Mutating a minibinder against a Zymobacter pyrophosphatase

Let's begin with a phenylalanine. It sits in a loop, right beside another, offering a pair of aromatic rings to an approaching protein. That loop belongs to our target, a predicted pyrophosphatase from Zymobacter, or possibly one domain of it.

Here is the target: MGHTMKTNALCKGLALTALLSMAPLAQAAENWFLPQGSLACLTPESFEVQRKLVTQNKHEIAEDCGTTKERFIVNILQYSFFSGSHVKVLENGVELWVFSSTLDK

And here is the starting minibinder, 86 residues long: NNFSPEERRAFAEAMGGIAKQLAREAREKGMDFDQVMARMMELLAEAAEKDPDFKRQIEAEFEAEDAMERMQSLVLNFMRYHLGVQ

Predicted structure:
Amino acid sequence: MGHTMKTNALCKGLALTALLSMAPLAQAAENWFLPQGSLACLTPESFEVQRKLVTQNKHEIAEDCGTTKERFIVNILQYSFFSGSHVKVLENGVELWVFSSTLDK
Amino acid sequence: NNFSPEERRAFAEAMGGIAKQLAREAREKGMDFDQVMARMMELLAEAAEKDPDFKRQIEAEFEAEDAMERMQSLVLNFMRYHLGVQ
């Protein structure tokens, strides 16, 4: 049930992705890796909640966040050192917000 | 702050290298939170001294509201993931 609560962001995100269509022309797109066990969130808002839990040294997992079950190949859509890097999983196109320090080259 | 995709990619790569170096050092020396935080700040400063484009980008990151609190969460997550701390 919580999974479908992201439908508004998905619909608007798809339209925004079309506006950024220059990505198909980016020959410098590079693969990064998101290791197994990485903390990842489905929205930038849920990442902010999760980040604050980490600051409080709490181990709870926020809604719409989880730890990855395997290593993924990702492309970085928007790098952010502090605010959660926005990545896309190459295999299935899922978009995640992750801590920059867990991204591996 | 307007950075080209190429500038952001180079910044991400530099940060990835710093994270790898820090993970190696922190494991070897058994660093605690304060030591990891201090060392990361040193590595950021060293990179900024050598590379004006890195300096511009890291300074822009520290303009964010609550940048030091965000730095704390970054270091805590780093220690959980790379060092297996609590």
């Amino acid at each position: 049930m919580g999974h479908t609560m992201k439908t508004n962001a998905l619909c608007k995100g798809l339209a925004l992705t079309a506006l950024l269509s220059m990505a198909p022309l980016a020959q410098a797109a590079e693969n990064w890796f998101l290791p197994q066990g990485s903390l990842a969130c489905l929205t930038p808002e849920s990442f902010e909640v999760q980040r604050k839990l980490v600051t409080q040294n709490k181990h709870e997992i926020a809604e719409d966040c989880g730890t990855t079950k395997e290593r993924f190949i990702v492309n970085i859509l928007q790098y952010s050192f502090f605010s959660g890097s926005h990545v896309k999983v190459l295999e299935n196109g899922v978009e995640l917000w992750v801590f920059s320090s867990t991204l591996d080259k | 702050n307007n950075f080209s995709p190429e500038e952001r990619r180079a910044f991400a790569e530099a940060m990835g290298g710093i994270a790898k170096q820090l993970a190696r050092e922190a494991r070897e020396k058994g660093m605690d939170f304060d030591q990891v935080m201090a060392r990361m700040m040193e590595l950021l400063a060293e990179a900024a001294e050598k590379d004006p484009d890195f300096k511009r980008q890291i300074e822009a990151e520290f303009e964010a509201e609550d940048a030091m609190e965000r730095m704390q969460s970054l270091v805590l997550n780093f220690m959980r993931y790379h060092l297996g701390v609590q």

Every structure here is modelled, and every effect on binding is a computed judgment of that model, with nothing measured. The binder's helix 1 lies against the target's Trp32 and Tyr79, helix 3 meets its Phe81 and Phe82, and helix 4 runs past its Arg51 and Thr55. Mutations are always in the binder, and each mutant is built on the running best and compared with it.

1. We start with p.Arg80Trp in helix 4, where the arginine hydrogen-bonds to target Asn57 and the Lys58 backbone and leans against His59. With this mutation in place, the binder is predicted to bind about the same. Tryptophan keeps Asn57 and His59 and adds Val54, perhaps making up for the lost backbone bond. We keep the arginine.

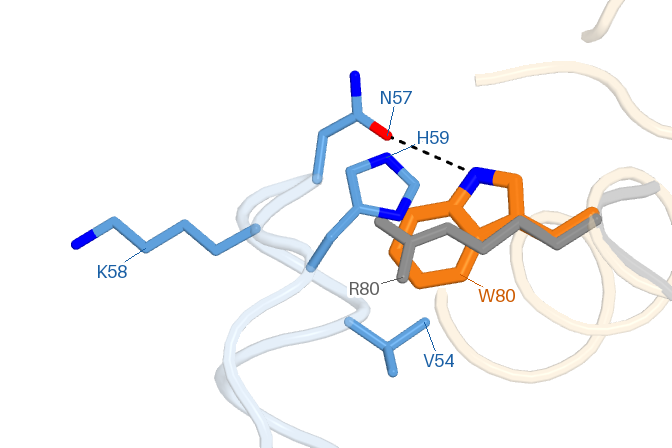
Here is p.Arg80Trp near Val54, Asn57, Lys58 and His59, with the old side chain gray, the new one orange and target residues blue. These views use one predicted model apiece and draw its polar contacts as dashes; the discussion ignores those that don't recur across predictions.

2. Now take p.Glu13Asp, p.Met71Asp and p.Leu76Met. Glu13 sits near the like-charged target Glu30, Met71 touches target Phe82, and Leu76 rests on target Val54 and Thr55. Following these mutations, we expect much weaker binding. Asp13 gains a salt bridge to target Lys105, and Met76 trades Thr55 for Asn57. Asp71 puts a charge against Phe82, a plausible cost, though we cannot separate the three.

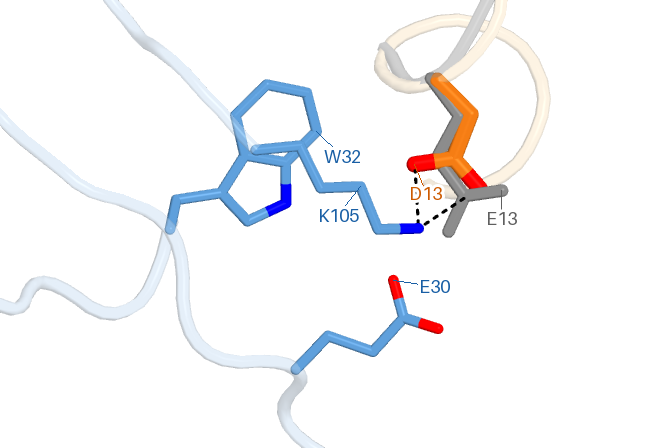
We see p.Glu13Asp with target Glu30, Trp32 and Lys105.

3. This mutant combines p.Ala12Arg, p.Glu61Pro and p.Arg80Met. Ala12 nestles against target Trp32 and Tyr79, Glu61 lies along both phenylalanines, and Arg80 bonds to the Asn57 loop. Predicted binding is far weaker. The model cannot place the binder reliably, so we have no contacts to read. Proline may disrupt helix 3, or arginine may crowd the aromatic patch.

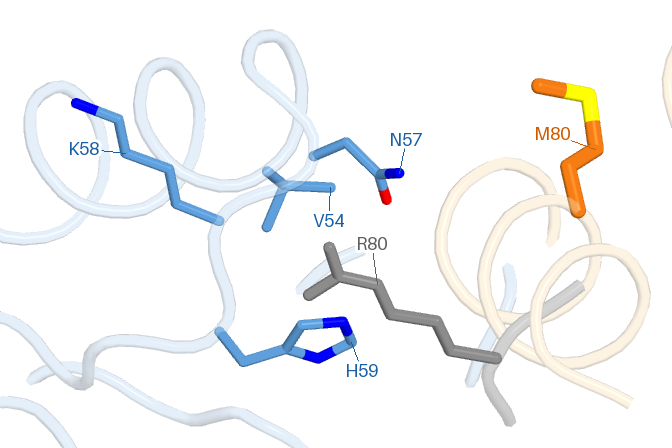
This is p.Arg80Met laid onto the earlier design's pose, beside target Val54, Asn57, Lys58 and His59.

4. Consider p.Glu13Tyr, p.Phe62Trp and p.Ser73Gln. Glu13 neighbours target Glu30, Phe62 meets target Phe82, and Ser73 fits against target Arg51 and Thr55. The computed verdict is a severely impaired binder. Again no trustworthy pose emerges. All three side chains grow, so crowding is possible, but that is a guess.

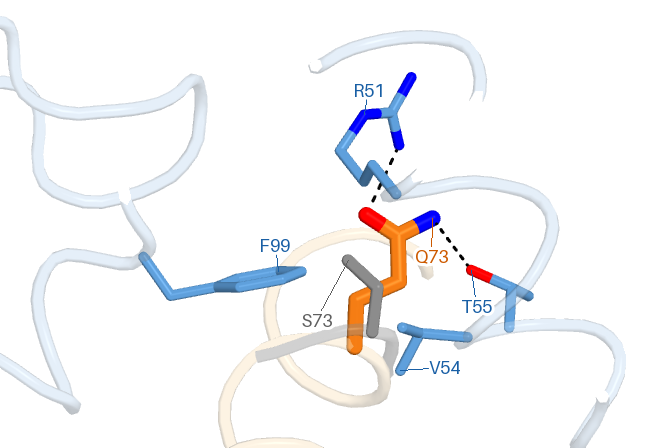
Here p.Ser73Gln appears with target Arg51, Val54, Thr55 and Phe99.

5. Next is p.Tyr81Ala, removing a helix 4 ring that lies against target Pro35 and Thr102. This variant is predicted to bind more tightly than the running best. Alanine only grazes Thr102, but binder Asn77 now hydrogen-bonds to that residue, and binder Arg70 to the Phe82 backbone. I infer that the ring was keeping the helix from settling. This mutant becomes the running best.

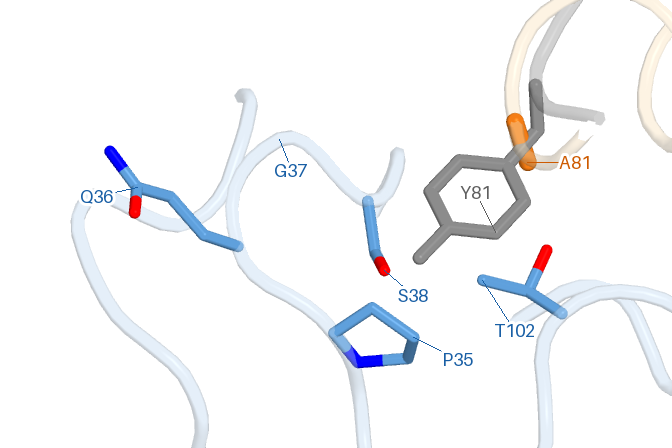
We see p.Tyr81Ala beside target Pro35, Gln36, Gly37, Ser38 and Thr102.

6. Now we try p.Ala12Ile, p.Gly16His and p.Leu74Met. Ala12 touches target Trp32 and Tyr79, and Gly16 just brushes Trp32. Leu74 contacts target Phe81 and Ser101, bonding to the serine through its backbone. With these in place, the model suggests better binding. Ile12 keeps both rings, Met74 spans Phe81 and Phe82, and His16 reaches target Trp32, Asp104 and Lys105, bonding to the lysine's backbone. Binder Glu61 gains hydrogen bonds to target Ser80 and the Phe81 backbone, while binder Lys20 loses its salt bridge to Asp104. Fuller coverage of the aromatic surfaces probably helps, though no single mutation can claim the credit. All three join p.Tyr81Ala in the running best.

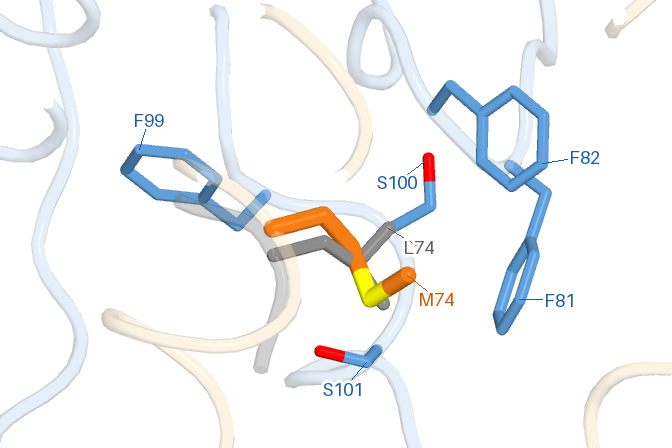
This is p.Leu74Met among target Phe81, Phe82, Phe99, Ser100 and Ser101.

7. What about p.Phe62Met, replacing the helix 3 ring that meets target Phe82? Following this mutation, the binder should hold about as tightly as the running best, by prediction. Methionine keeps the contact, and binder Met40 and Ile58 close in on the same ring. A nonpolar side chain seems sufficient here. Phe62 stays.

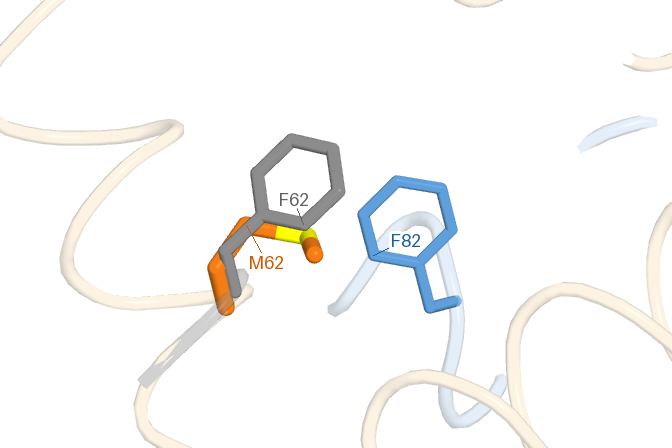
Here p.Phe62Met faces target Phe82.

8. Take p.Glu61Asp, p.Ser73Glu and p.Arg80Glu. Glu61 hydrogen-bonds to target Ser80 and the backbone of both phenylalanines, Ser73 to target Arg51, and Arg80 to the Asn57 loop. Modelled binding is much weaker. Asp61 loses its bonds, presumably through shorter reach, and Glu80 hardly meets target His59. Glu73 forms salt bridges with target Arg51 and Lys52, but binder Glu69 lets go of Arg51 and Thr55. The new charge pairs apparently cannot cover these losses.

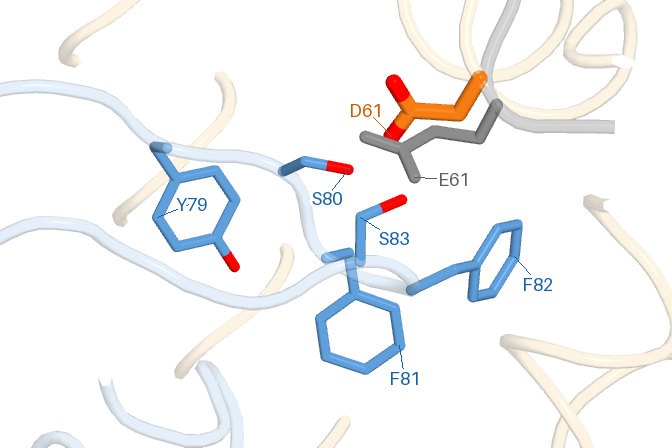
We see p.Glu61Asp along the target stretch from Tyr79 to Ser83.

9. Now come p.Arg8Gln, p.Glu28Ala and p.Gln86Asn. Arg8 hydrogen-bonds to the target's Tyr79 backbone, Glu28 has no lasting partner on the target, and Gln86 skims target His59. The computed verdict is an equivalent binder. The Tyr79 bond goes, as does the one from His16 to target Lys105, while Ile12 picks up target Ile76. These positions look peripheral, and we carry none of the mutations forward.

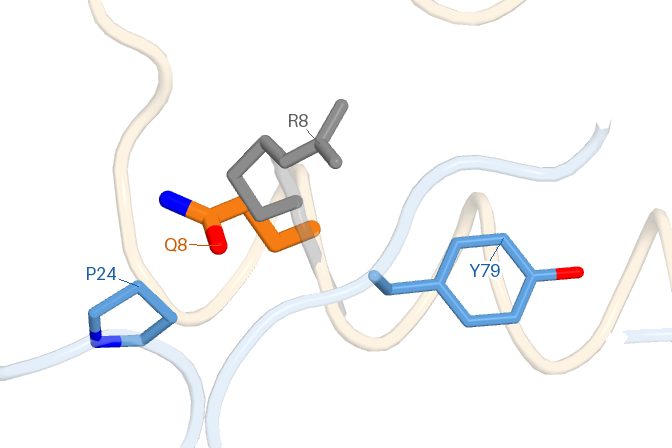
This is p.Arg8Gln with target Pro24 and Tyr79.

10. With p.Asp32Asn we change a binder loop residue that stays clear of the target. This variant is expected to bind about as tightly as the running best. Asparagine also finds no partner, which is probably why the charge matters little. Asp32 remains.

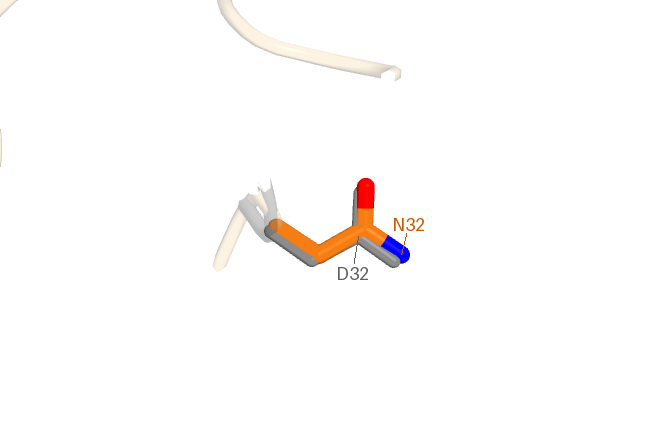
Here is p.Asp32Asn, with no target residue near enough to draw.

11. Turn to p.Arg70Leu. This helix 4 arginine forms a salt bridge with target Glu48 and lies against Phe82, Ser83 and the like-charged Arg51. With leucine in place, predicted binding is much the same. The packing survives, but the bridge goes, along with binder Glu69's polar links to Arg51 and Thr55. Relief from repulsion may offset those losses. We keep Arg70.

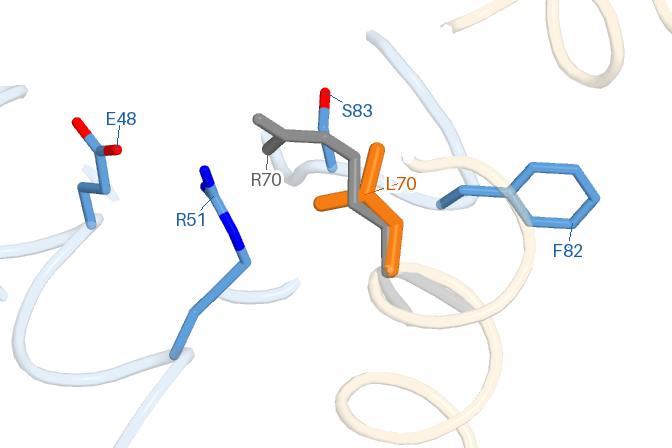
We see p.Arg70Leu among target Glu48, Arg51, Phe82 and Ser83.

12. This mutant carries p.Ile58His, p.Ser73Lys and p.Leu76Met. Ile58 lightly brushes target Phe82, Ser73 bonds to target Arg51, and Leu76 covers target Val54 and Thr55. Following these mutations, the binder is predicted to hold far less tightly. Its position becomes too uncertain to read. A long, positive lysine beside Arg51 is a reasonable suspect, but it is not tested alone.

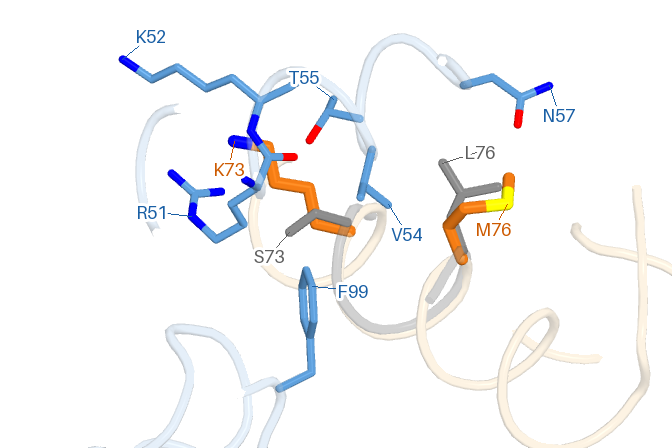
Here p.Ser73Lys and p.Leu76Met are laid onto the earlier design's pose, near target Arg51, Lys52, Val54 and Thr55.

13. Consider p.Glu13Thr, p.Leu76Met and p.Phe78Trp. Glu13 is near target Glu30, Leu76 sits on Val54 and Thr55, and Phe78 only just reaches target Ser101. Computed binding is weaker. Thr13 leaves the interface, Met76 adds target Asn57, and Trp78 presses against Ser101. Meanwhile binder Met15 loses target Tyr79, and His16 its bond to Lys105. Extra bulk on helix 4 may be shifting helix 1.

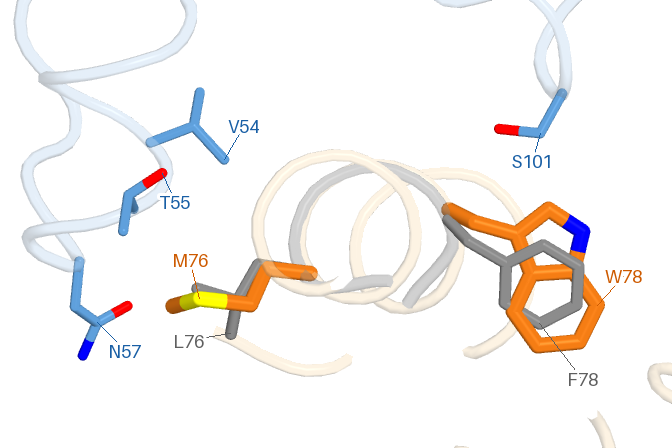
We see p.Leu76Met and p.Phe78Trp with target Val54, Thr55, Asn57 and Ser101.

14. Here is p.Arg8Gln alone, replacing the arginine that bonds to the target's Tyr79 backbone. The model's verdict is a comparable binder. Glutamine makes no lasting contact, and Ile12 again reaches target Ile76. That backbone bond seems dispensable, but with no gain we keep Arg8.

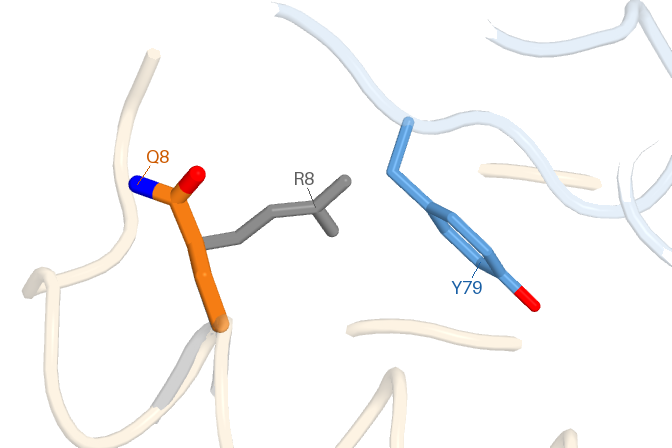
This is p.Arg8Gln beside target Tyr79.

15. Now p.Arg8Gln comes with p.Pro5Gln and p.Phe78Tyr. Arg8 has its Tyr79 bond, Pro5 grazes target Gln27, and Phe78 grazes target Ser101. This variant is predicted to bind less tightly than the running best. Neither glutamine engages, while Tyr78 leans on Ser101. Binder His82 loses its bond to the Ser101 backbone, His16 its bond to Lys105, and Met15 again loses Tyr79. Since p.Arg8Gln alone is neutral, I suspect the other two, especially the enlarged ring, which echoes mutant 13.

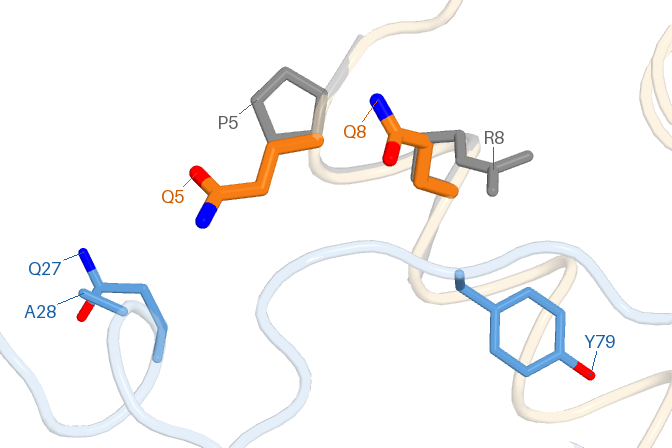
Here p.Pro5Gln and p.Arg8Gln appear with target Gln27, Ala28 and Tyr79.

16. Next, p.Asn77Asp puts a charge where helix 4 touches target Phe99. With it in place, we expect about the same binding. Aspartate keeps that contact, probably because its shape is so similar, although His16 loses its Lys105 bond. Asn77 stays.

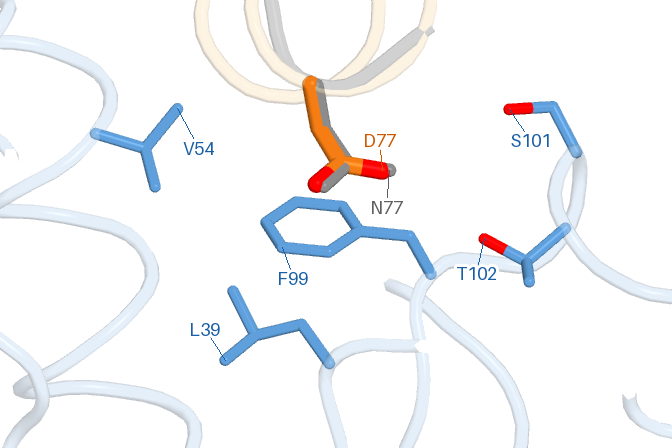
We see p.Asn77Asp among target Leu39, Val54, Phe99, Ser101 and Thr102.

17. Take p.Arg8Val, p.Ile12Phe and p.Ala67Glu. Arg8 bonds to target Tyr79, Ile12 lies between that residue and Trp32, and Ala67 is at the fringe of target Phe82. Following these mutations, predicted binding falls sharply. Phe12 keeps both rings and adds target Ile76, while Val8 and Glu67 find no partners. Binder Met74 loses Phe82, and Arg70 loses Ser83. The phenylalanine loop may be less well seated, but the contacts don't identify the cause.

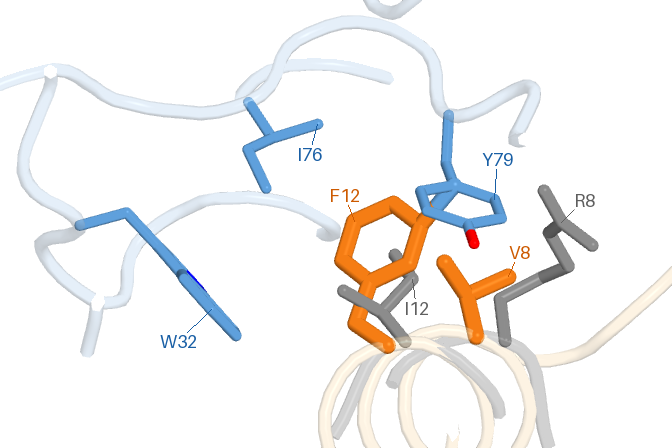
This shows p.Ile12Phe and p.Arg8Val with target Trp32, Ile76 and Tyr79.

18. Now combine p.Arg8Val, p.Met15Leu and p.Ser73Glu. Arg8 bonds to the Tyr79 backbone, Met15 spans target Tyr79 and Phe81, and Ser73 bonds to target Arg51. Modelled binding is far weaker. Val8 is out of contact, and Leu15 keeps both rings, though binder Phe11 loses Tyr79. Glu73 pairs with Arg51 while binder Glu69 loses its links to Arg51 and Thr55, as in mutant 8. The glutamates may be competing, though valine also features in another large drop.

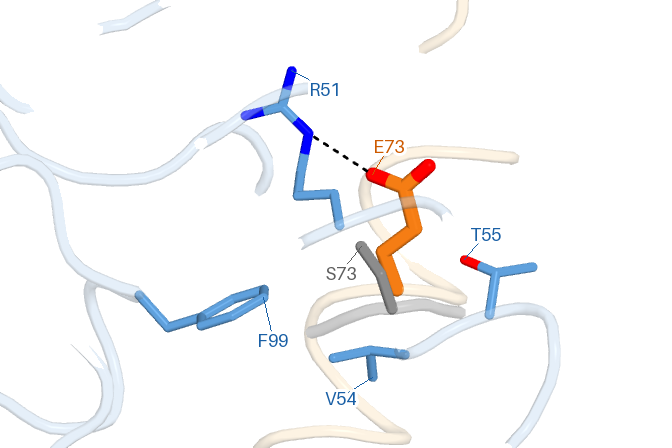
Here p.Ser73Glu sits near target Arg51, Val54, Thr55 and Phe99.

The best design overall is therefore mutant 6, carrying p.Ala12Ile, p.Gly16His, p.Leu74Met and p.Tyr81Ala. It has a confidently modelled interface and is predicted to bind far better than the start.

Here is its sequence: NNFSPEERRAFIEAMHGIAKQLAREAREKGMDFDQVMARMMELLAEAAEKDPDFKRQIEAEFEAEDAMERMQSMVLNFMRAHLGVQ

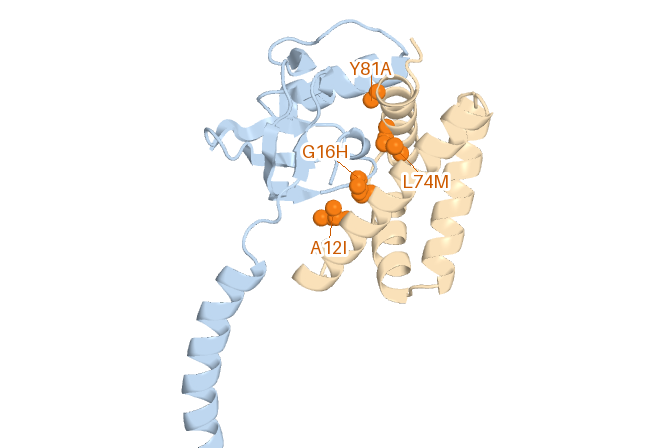
The whole final complex shows the target in pale blue and the binder in pale orange, with side chains that differ from the start as orange spheres.

So what does this target want? The predictions favor nonpolar cover for its aromatic residues. Binder Phe11, Ile12, Met15 and His16 cover the target's Trp32 and Tyr79, while Met71, Met74 and either phenylalanine or methionine at 62 meet its phenylalanine loop. They also favor a glutamate at binder position 61, long enough to hydrogen-bond to that loop. Along helix 4, they favor a small serine at 73 by target Arg51, leucine at 76 on target Val54 and Thr55, and alanine over tyrosine at 81, the only gain traced to a single mutation.

There is room at the edges, where the binder tolerates glutamine at 8, leucine at 70, aspartate at 77 and tryptophan at 80. The predictions argue against larger or charged residues at 73, bigger rings at 78, methionine at 76, aspartate at 71, arginine or phenylalanine at 12, valine at 8, and proline or aspartate at 61. Each of those appears only alongside other mutations, so treat them as cautions, and don't count on a new salt bridge to make up for disturbing the fit.